Nanobody substitutions at the surface of a Streptomyces anti-sigma factor antagonist

The nanobody covers a strand near the N-terminus of its target, a Streptomyces anti-sigma factor antagonist, together with a neighboring loop of acidic and hydrophobic residues and the start of a helix. Every structure and binding outcome described here is computed rather than measured.

Target sequence: MSDDARIRRASEFRTEMCATQGEAVVTVTGEIDLMTSPILRAALEEAMADRPHHLEVDFAHVTFCDCAGLTALLRARAAARQAGASFTLVHVDAPTVIRLFDLTEAGPLFGLKLAAA

Starting nanobody: ELQLVESGGGLVQAGGSLTVSCAASGFTISSYNLGWSRQAPGKERELVAMITTDGNTRYADTVEGRFTISRDNAKNTLYLQMNSLKPEDTAMYYCVAQLRLRPPRVVTAKLYWGQGTQVTVSG

Here is the predicted structure of the unmutated complex.
């Protein structure tokens, strides 16, 4: 039988928050979808609760993101702007995530340089 | 030894209904957030429904109003009732269980997947 089926039997999603001197960084690992976006949203809300001057979200290890994930990021960006904080999204490298941001035209909202069409 | 086994897939006409089931062994489903994901050939996967340990449900916009997720804790079984089926609902449907590990500053979710059951909706 297929080894691919056994490889897909387990996966992991993780958020890690580090905060120092008015800067908060949320590092996200794995796939963002309907089941994991609440975890992301909670991490971003917790990061903003300390009232940082800057919130950074690190996508280096994000391998998939759908509209639920995009909604969580947009909500966090809006909350940061209302609080007078800057917001950045960095290391958007996975092709499927780049495609989502292209299709929704969301890249400029986060200051992202996406591949030219 | 944690296992999720889907069943109940098949061929159904557009507009019809079908229920798929996921029997769990090696763990108690009431302690996990549970969901259904689907993937058609050549398309990205989509998580279409979830139910939390507290019984709250969420649905993808593509299926809301047509699909209902439920569980039977006594039978350790998760269900997806699919009504008003469309050809675009054709996919392999996977059961998924999420274990959330408790916080310090790192929240980890472990996700366990079944092998899938095929649902084919003919027009």
């Amino acid at each position: 039988m297929s080894d691919d089926a056994r490889i897909r039997r387990a996966s992991e999603f993780r958020t890690e928050m580090c905060a120092t001197q008015g800067e908060a960084v949320v590092t996200v690992t794995g796939e963002i979808d309907l089941m994991t976006s609440p975890i992301l949203r909670a991490a971003l809300e917790e990061a903003m609760a300390d009232r940082p001057h800057h919130l950074e979200v690190d996508f280096a290890h994000v391998t998939f993101c759908d509209c639920a994930g995009l909604t969580a990021l947009l909500r966090a960006r809006a909350a940061a702007r209302q609080a007078g904080a800057s917001f950045t999204l960095v290391h958007v490298d996975a092709p499927t995530v780049i495609r989502l941001f292209d299709l929704t035209e969301a890249g400029p909202l986060f200051g992202l340089k996406l591949a030219a069409a | 030894e944690l296992q999720l086994v889907e069943s109940g897939g098949g061929l159904v006409q557009a507009g019809g209904s079908l229920t798929v089931s996921c029997a769990a062994s090696g763990f108690t489903i009431s302690s996990y957030n549970l969901g259904w994901s689907r993937q058609a050939p050549g398309k990205e996967r989509e998580l279409v429904a979830m139910i939390t340990t507290d019984g709250n449900t969420r649905y993808a916009d593509t299926v809301e109003g047509r699909f209902t997720i439920s569980r039977d804790n006594a039978k350790n079984t998760l269900y997806l009732q699919m009504n008003s089926l469309k050809p675009e609902d054709t996919a392999m449907y996977y059961c998924v269980a999420q274990l959330r590990l408790r916080p310090p500053r790192v929240v980890t979710a472990k996700l366990y997947w079944g092998q899938g059951t095929q649902v084919t909706v003919s027009g």

Numbering is sequential along each chain and follows no antibody scheme. Residues belong to the nanobody unless identified as the target's.

Initially, CDR3 runs alongside the target strand: Arg105, Val107, Ala109 and Leu111 form backbone hydrogen bonds with target Met17, Thr15, Phe13 and Ser11, respectively. Leu47, Met50, Val96 and Gln98 surround target Met35, while Arg45 forms salt bridges with target Glu31 and Asp33. Each step modifies the incumbent, the best design so far, and is compared with it. Substitutions carry forward only when they produce a new incumbent.

1. G35E+R100F replaces Gly35, which grazes target Met35, and Arg100, which rests against target Ile39. Predicted affinity decreases sharply, and no reliable pose emerges. Glutamate may crowd a hydrophobic region and bury a charge there, although its effect cannot be separated from that of Phe100.

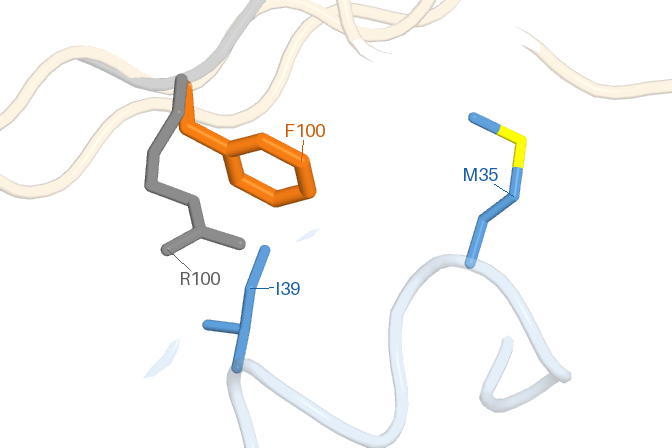
R100F near target Met35 and Ile39, overlaid on the earlier pose, with the old side chain gray, the new one orange and target residues blue. Each close-up shows one of several predicted models, with close polar atoms joined by dashes; some don't hold up in repeat predictions, and the text doesn't count them.

2. L34M+N56T+P103S alters Leu34, marginally in contact with target Met35, and two residues without persistent target contacts. Predicted binding is improved, and the variant becomes the incumbent. The new residues add no contacts, but Arg102 gains a salt bridge with target Glu46, suggesting an indirect effect on loop conformation.

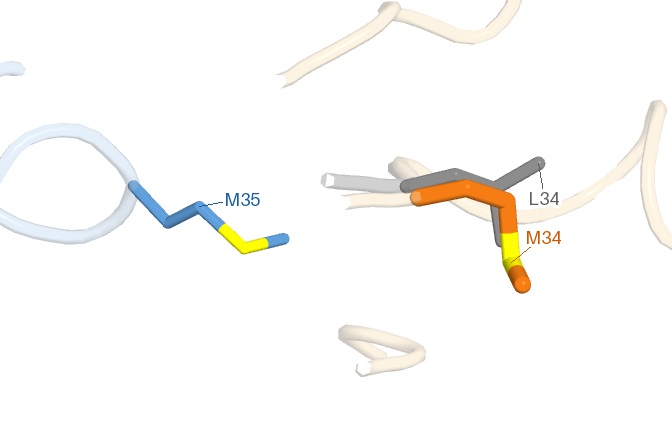
L34M beside target Met35.

3. In V96Y+R105I+V106A, the original Val96 contacts target Met35, Arg105 pairs with the backbone of target Met17, and Val106 lies against target Arg14 and Glu16. The calculation strongly disfavors this combination. The nanobody adopts another pose, with Tyr96 still against target Met35 but only glancing contacts at 105 and 106. The bulk of tyrosine or weakened strand contacts could underlie the shift.

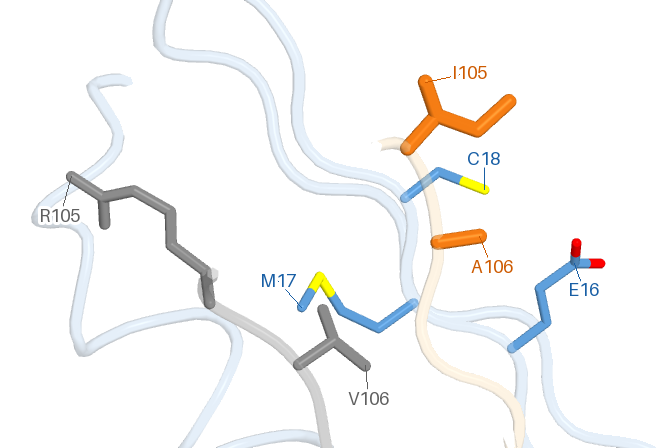
R105I+V106A near target Glu16, Met17 and Cys18, with the old binder overlaid on the new pose.

4. V106Y+Y112F changes the valine against target Arg14 and Glu16 and the tyrosine against target Ala10. Predicted binding is reduced. Both replacements keep those partners, and Ala109 gains packing against target Phe13, so the contacts do not explain the loss.

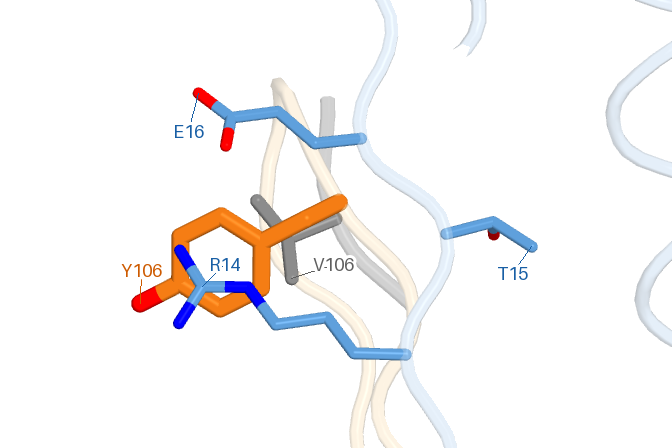
V106Y with target Arg14, Thr15 and Glu16.

5. Q98E replaces a glutamine that hydrogen-bonds to the backbone of target Met35. Predicted binding is essentially unchanged, and the incumbent stays. Glu98 contacts that methionine but, lacking an amide donor, loses the bond. Arg100 now bonds to the same backbone and Glu44 forms a salt bridge with target Arg99, perhaps offsetting both this loss and the approach of Arg58 to the like-charged target Arg41.

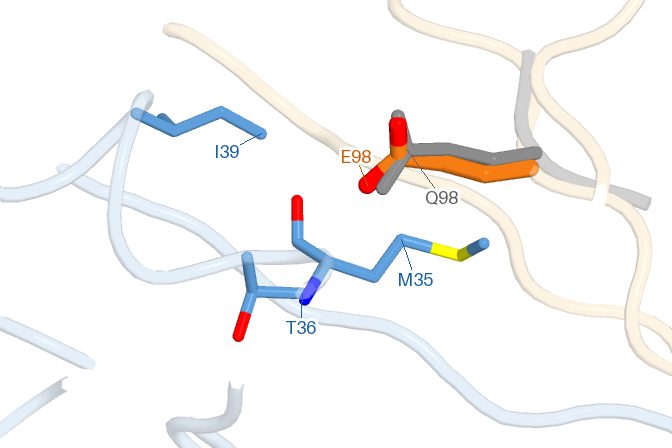
Q98E with target Met35, Thr36 and Ile39.

6. A109L+Y112M acts on Ala109, backbone-paired with target Phe13, and Tyr112, which lies against target Ala10. A large decrease in predicted affinity follows, and the nanobody cannot be placed with confidence. Leucine may be too large to let the strands pair, though losing the aromatic ring at 112 could also contribute.

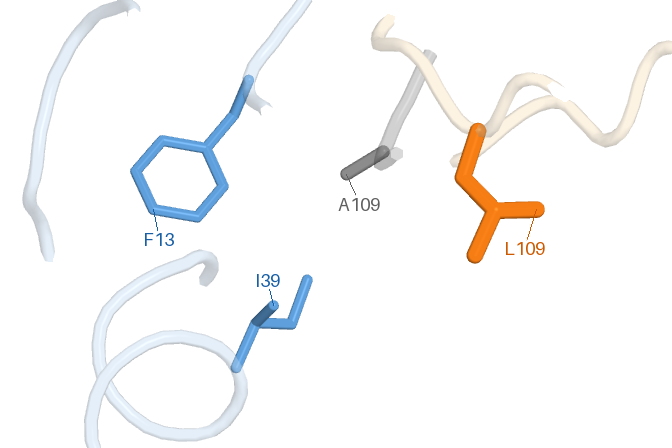
A109L near target Phe13 and Ile39, overlaid on the earlier pose.

7. V107L+L111I exchanges aliphatic residues whose backbones pair with target Thr15 and Ser11; Val107 also contacts target Ile39. Predicted binding is greatly reduced. Both pairings survive, and Leu107 additionally reaches target Ala42 and Ala43. The contacts offer no clear cause, although crowding at 107 or a poor fit of β-branched isoleucine at 111 is possible.

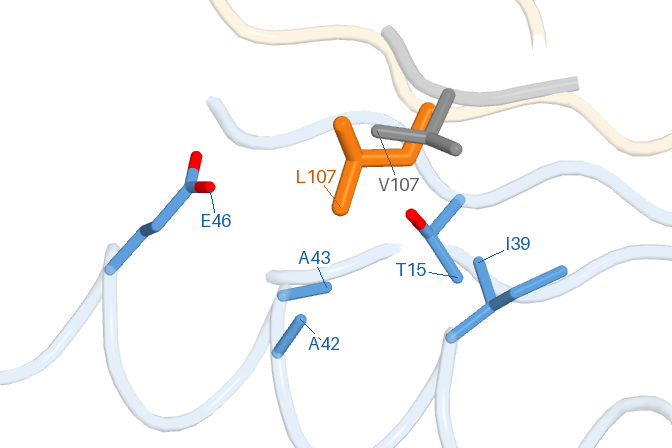
V107L with target Thr15, Ile39, Ala42, Ala43 and Glu46.

8. Y59G+R102N removes a tyrosine that brushes target Leu34 and the arginine bridging to target Glu46. The pair is disfavored by the calculation. Gly59 remains peripheral, and Asn102 has no lasting partner. The cost may come from the missing salt bridge or from glycine loosening the nanobody's fold around CDR2.

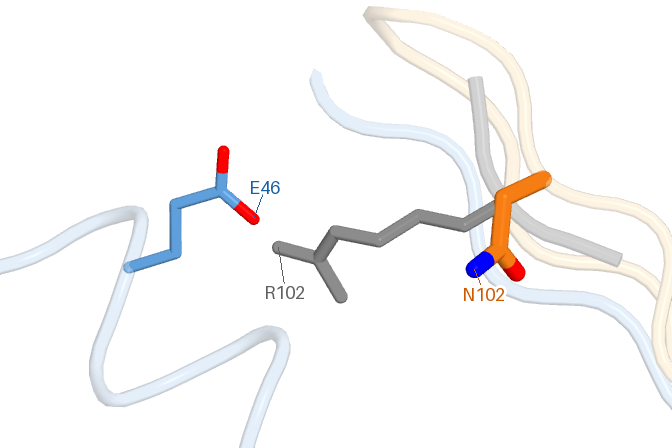
R102N with target Glu46.

9. G35W+Y59Q changes two residues that lightly touch target Met35 and Leu34, respectively. Predicted affinity decreases steeply, with no dependable pose. As in step 1, a side chain at 35 may lack room, but again a second substitution could share responsibility.

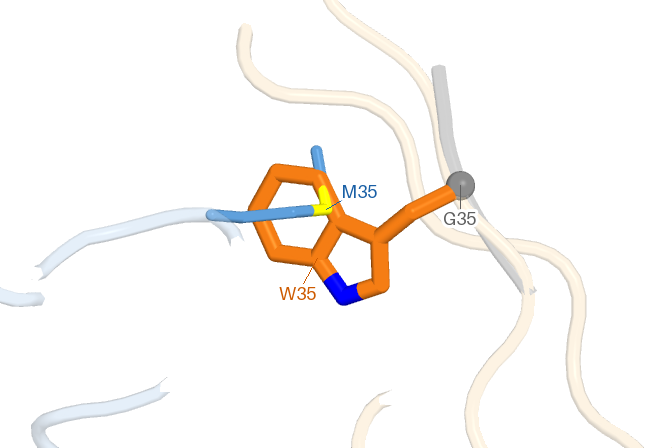
G35W near target Met35, overlaid on the earlier pose.

10. T108W+L111M replaces Thr108, which lies against target Glu12, and Leu111, the backbone partner of target Ser11. Predicted binding is reduced. Yet Trp108 hydrogen-bonds to target Glu12 and reaches target Arg14, Met111 keeps its pairing and contacts target Met35 and Thr36, and Tyr94 meets target Arg8. These added contacts leave the decline unexplained.

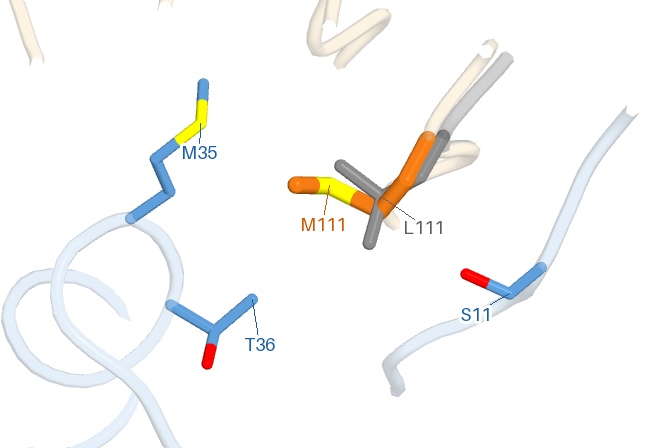
L111M with target Ser11, Met35 and Thr36.

11. I29F alters a CDR1 residue with no sustained target contact. Predicted affinity increases, and the substitution joins the incumbent. Phe29 also stays off the interface, while Arg58 gains contact with target Pro38. The aromatic ring may improve the nanobody's internal packing and so help position its binding surface.

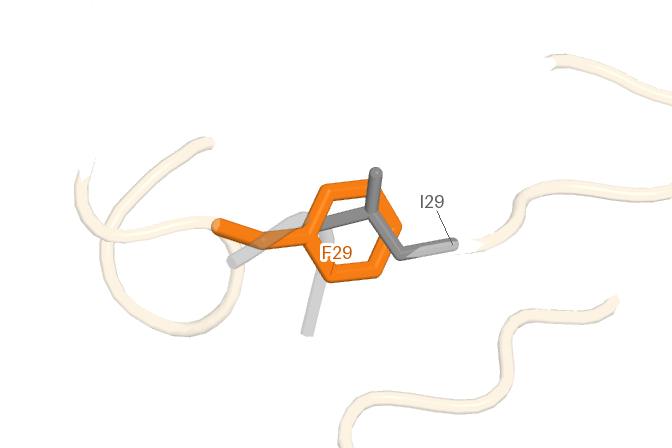
I29F, with no target residue near enough to be drawn.

12. R100V+R105G removes two arginines, one against target Ile39 and the other both touching and backbone-paired with target Met17. The calculation favors this variant, which becomes the incumbent. Gly105 keeps the backbone bond, although Val100 only grazes target Ile39, Gln3 leaves target Arg6, and Arg102 loses its bridge to target Glu46. The contacts do not account for the gain; having fewer long, charged side chains to immobilize and desolvate might.

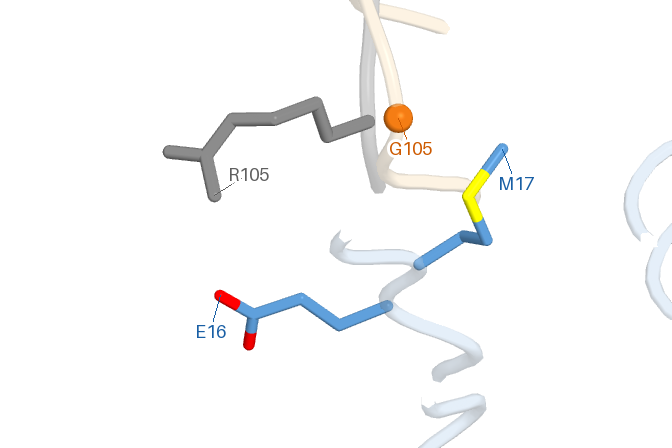
R105G with target Glu16 and Met17.

13. R58W+L111K+Y112M spans both parts of the site. Arg58 bonds to the backbone of target Leu34 and contacts target Pro38, Leu111 now rests on target Met35 and Thr36, and Tyr112 meets target Ala10. Predicted binding is severely reduced. Trp58 loses the hydrogen bond, and Met112 makes only faint contacts. Lys111 forms a salt bridge with target Asp33 while Arg45 loses both of its own, suggesting competition for the acidic patch.

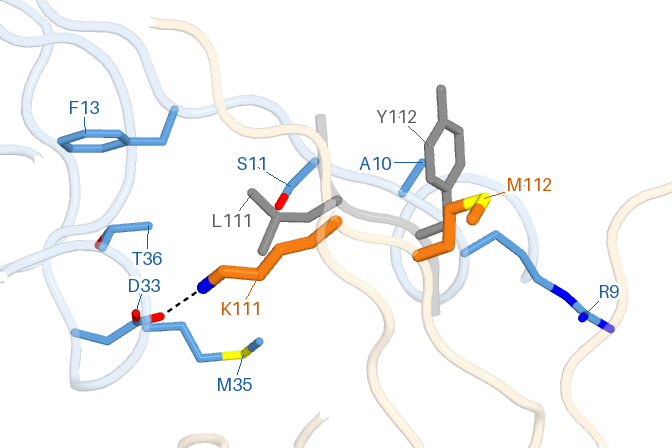
L111K+Y112M with target Arg9, Ala10, Ser11, Phe13, Asp33, Met35 and Thr36.

14. V107A shortens the residue that pairs with target Thr15 and touches target Ile39. Predicted affinity is about the same, so Val107 is retained. Alanine keeps the backbone bond and gives up the side-chain contact, which therefore seems to contribute little.

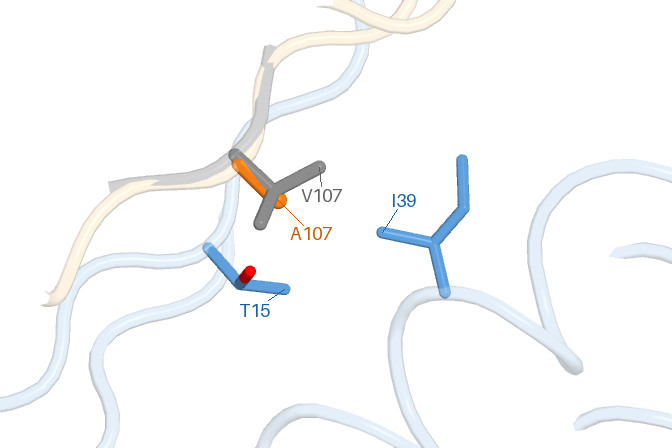
V107A with target Thr15 and Ile39.

15. R58N+G105R replaces the arginine at target Leu34 and Pro38 and the glycine paired with target Met17. The calculation shows no clear preference, and the incumbent stands. Asn58 retains only packing against target Leu34, whereas Arg105 adds a salt bridge to target Glu16 and another bond to the backbone of target Met17. Losses and gains may cancel.

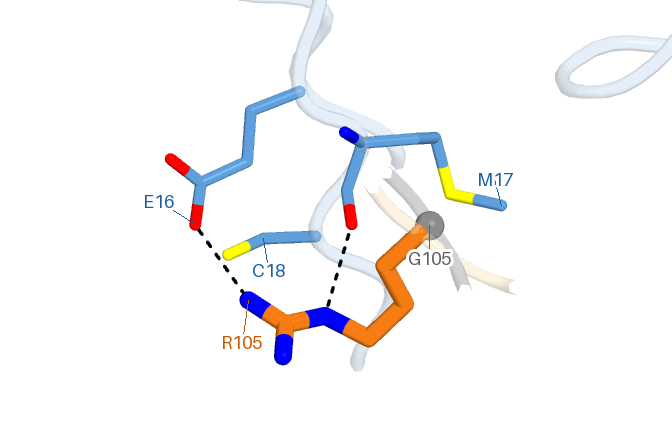
G105R with target Glu16, Met17 and Cys18.

16. R58N+V107T+L111F changes Arg58 at target Leu34 and Pro38, Val107 at target Thr15 and Ile39, and Leu111 at target Ser11, Met35 and Thr36. Predicted affinity decreases. Thr107 preserves the valine's contacts, but Asn58 scarcely reaches the target, Phe111 loses the backbone bond, and Arg45 parts from target Asp33. The larger ring may push this end of the paired strands apart.

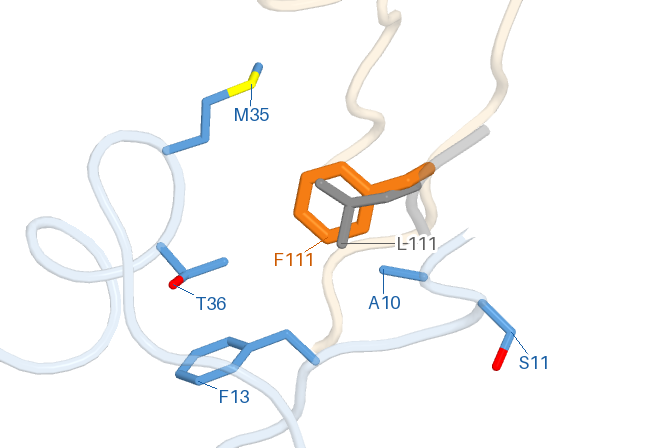
L111F with target Ala10, Ser11, Phe13, Met35 and Thr36.

17. G105S+A109H+K110Y alters the backbone partners of target Met17 and Phe13, plus a lysine that skims target Ser11 and Glu12. The variant is strongly disfavored by the calculation. In a different pose, Ser105 pairs with target Ala19, His109 pairs with target Thr15, and Tyr110 contacts target Arg14. The register has slipped by two residues, possibly because histidine cannot fit where alanine sits.

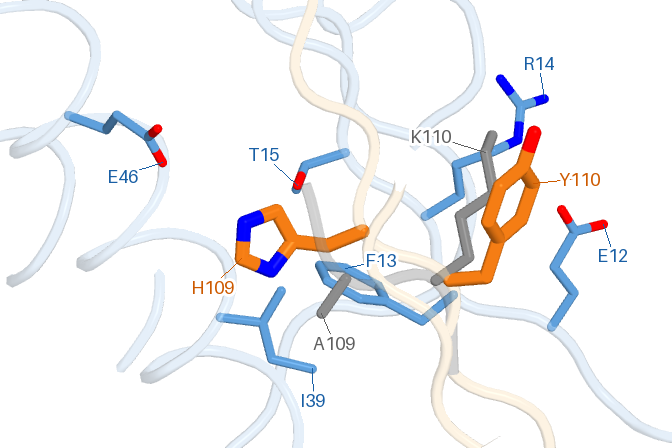
A109H+K110Y with target Glu12, Phe13, Arg14, Thr15, Ile39 and Glu46, the old binder overlaid on the new pose.

The best design is the incumbent from step 12, carrying I29F+L34M+N56T+R100V+P103S+R105G. Its predicted binding is greatly improved over the start, and its interface is modelled with confidence.

Final nanobody: ELQLVESGGGLVQAGGSLTVSCAASGFTFSSYNMGWSRQAPGKERELVAMITTDGTTRYADTVEGRFTISRDNAKNTLYLQMNSLKPEDTAMYYCVAQLVLRSPGVVTAKLYWGQGTQVTVSG

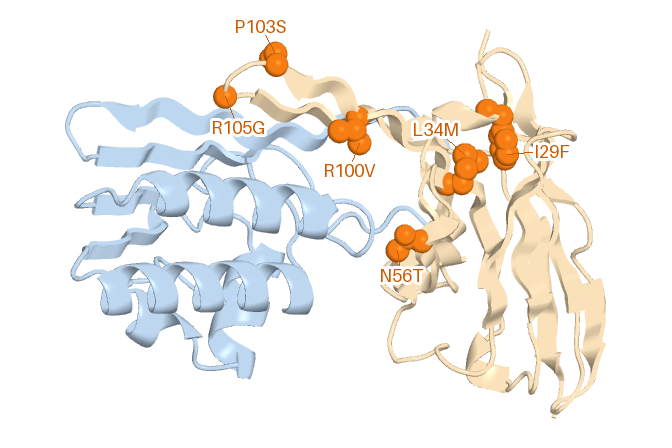
The final complex, with the target pale blue, the binder pale orange and side chains that differ from the start as orange spheres.

For this target, the predictions favor a CDR3 whose backbone pairs with the target strand at positions 105, 107, 109 and 111. Glycine suffices at 105 and valine or alanine at 107, while the best designs keep a small alanine at 109 and an aliphatic leucine at 111, flanked by Val106, Thr108 and Tyr112. They also keep hydrophobic Leu47, Met50 and Val96 around target Met35, with Gly35 nearby and glutamine or glutamate at 98, and a positive Arg45 facing target Glu31 and Asp33. The gains come from substitutions outside the interface or at its margin that leave this arrangement intact.

The predictions disfavor variants that enlarge positions 35, 96 or 109, or that replace Tyr59, Leu111 or Tyr112, although each such change is seen only in combination. Overall, they favor preserving the strand register and the Arg45 salt bridges over adding contacts with bulkier side chains.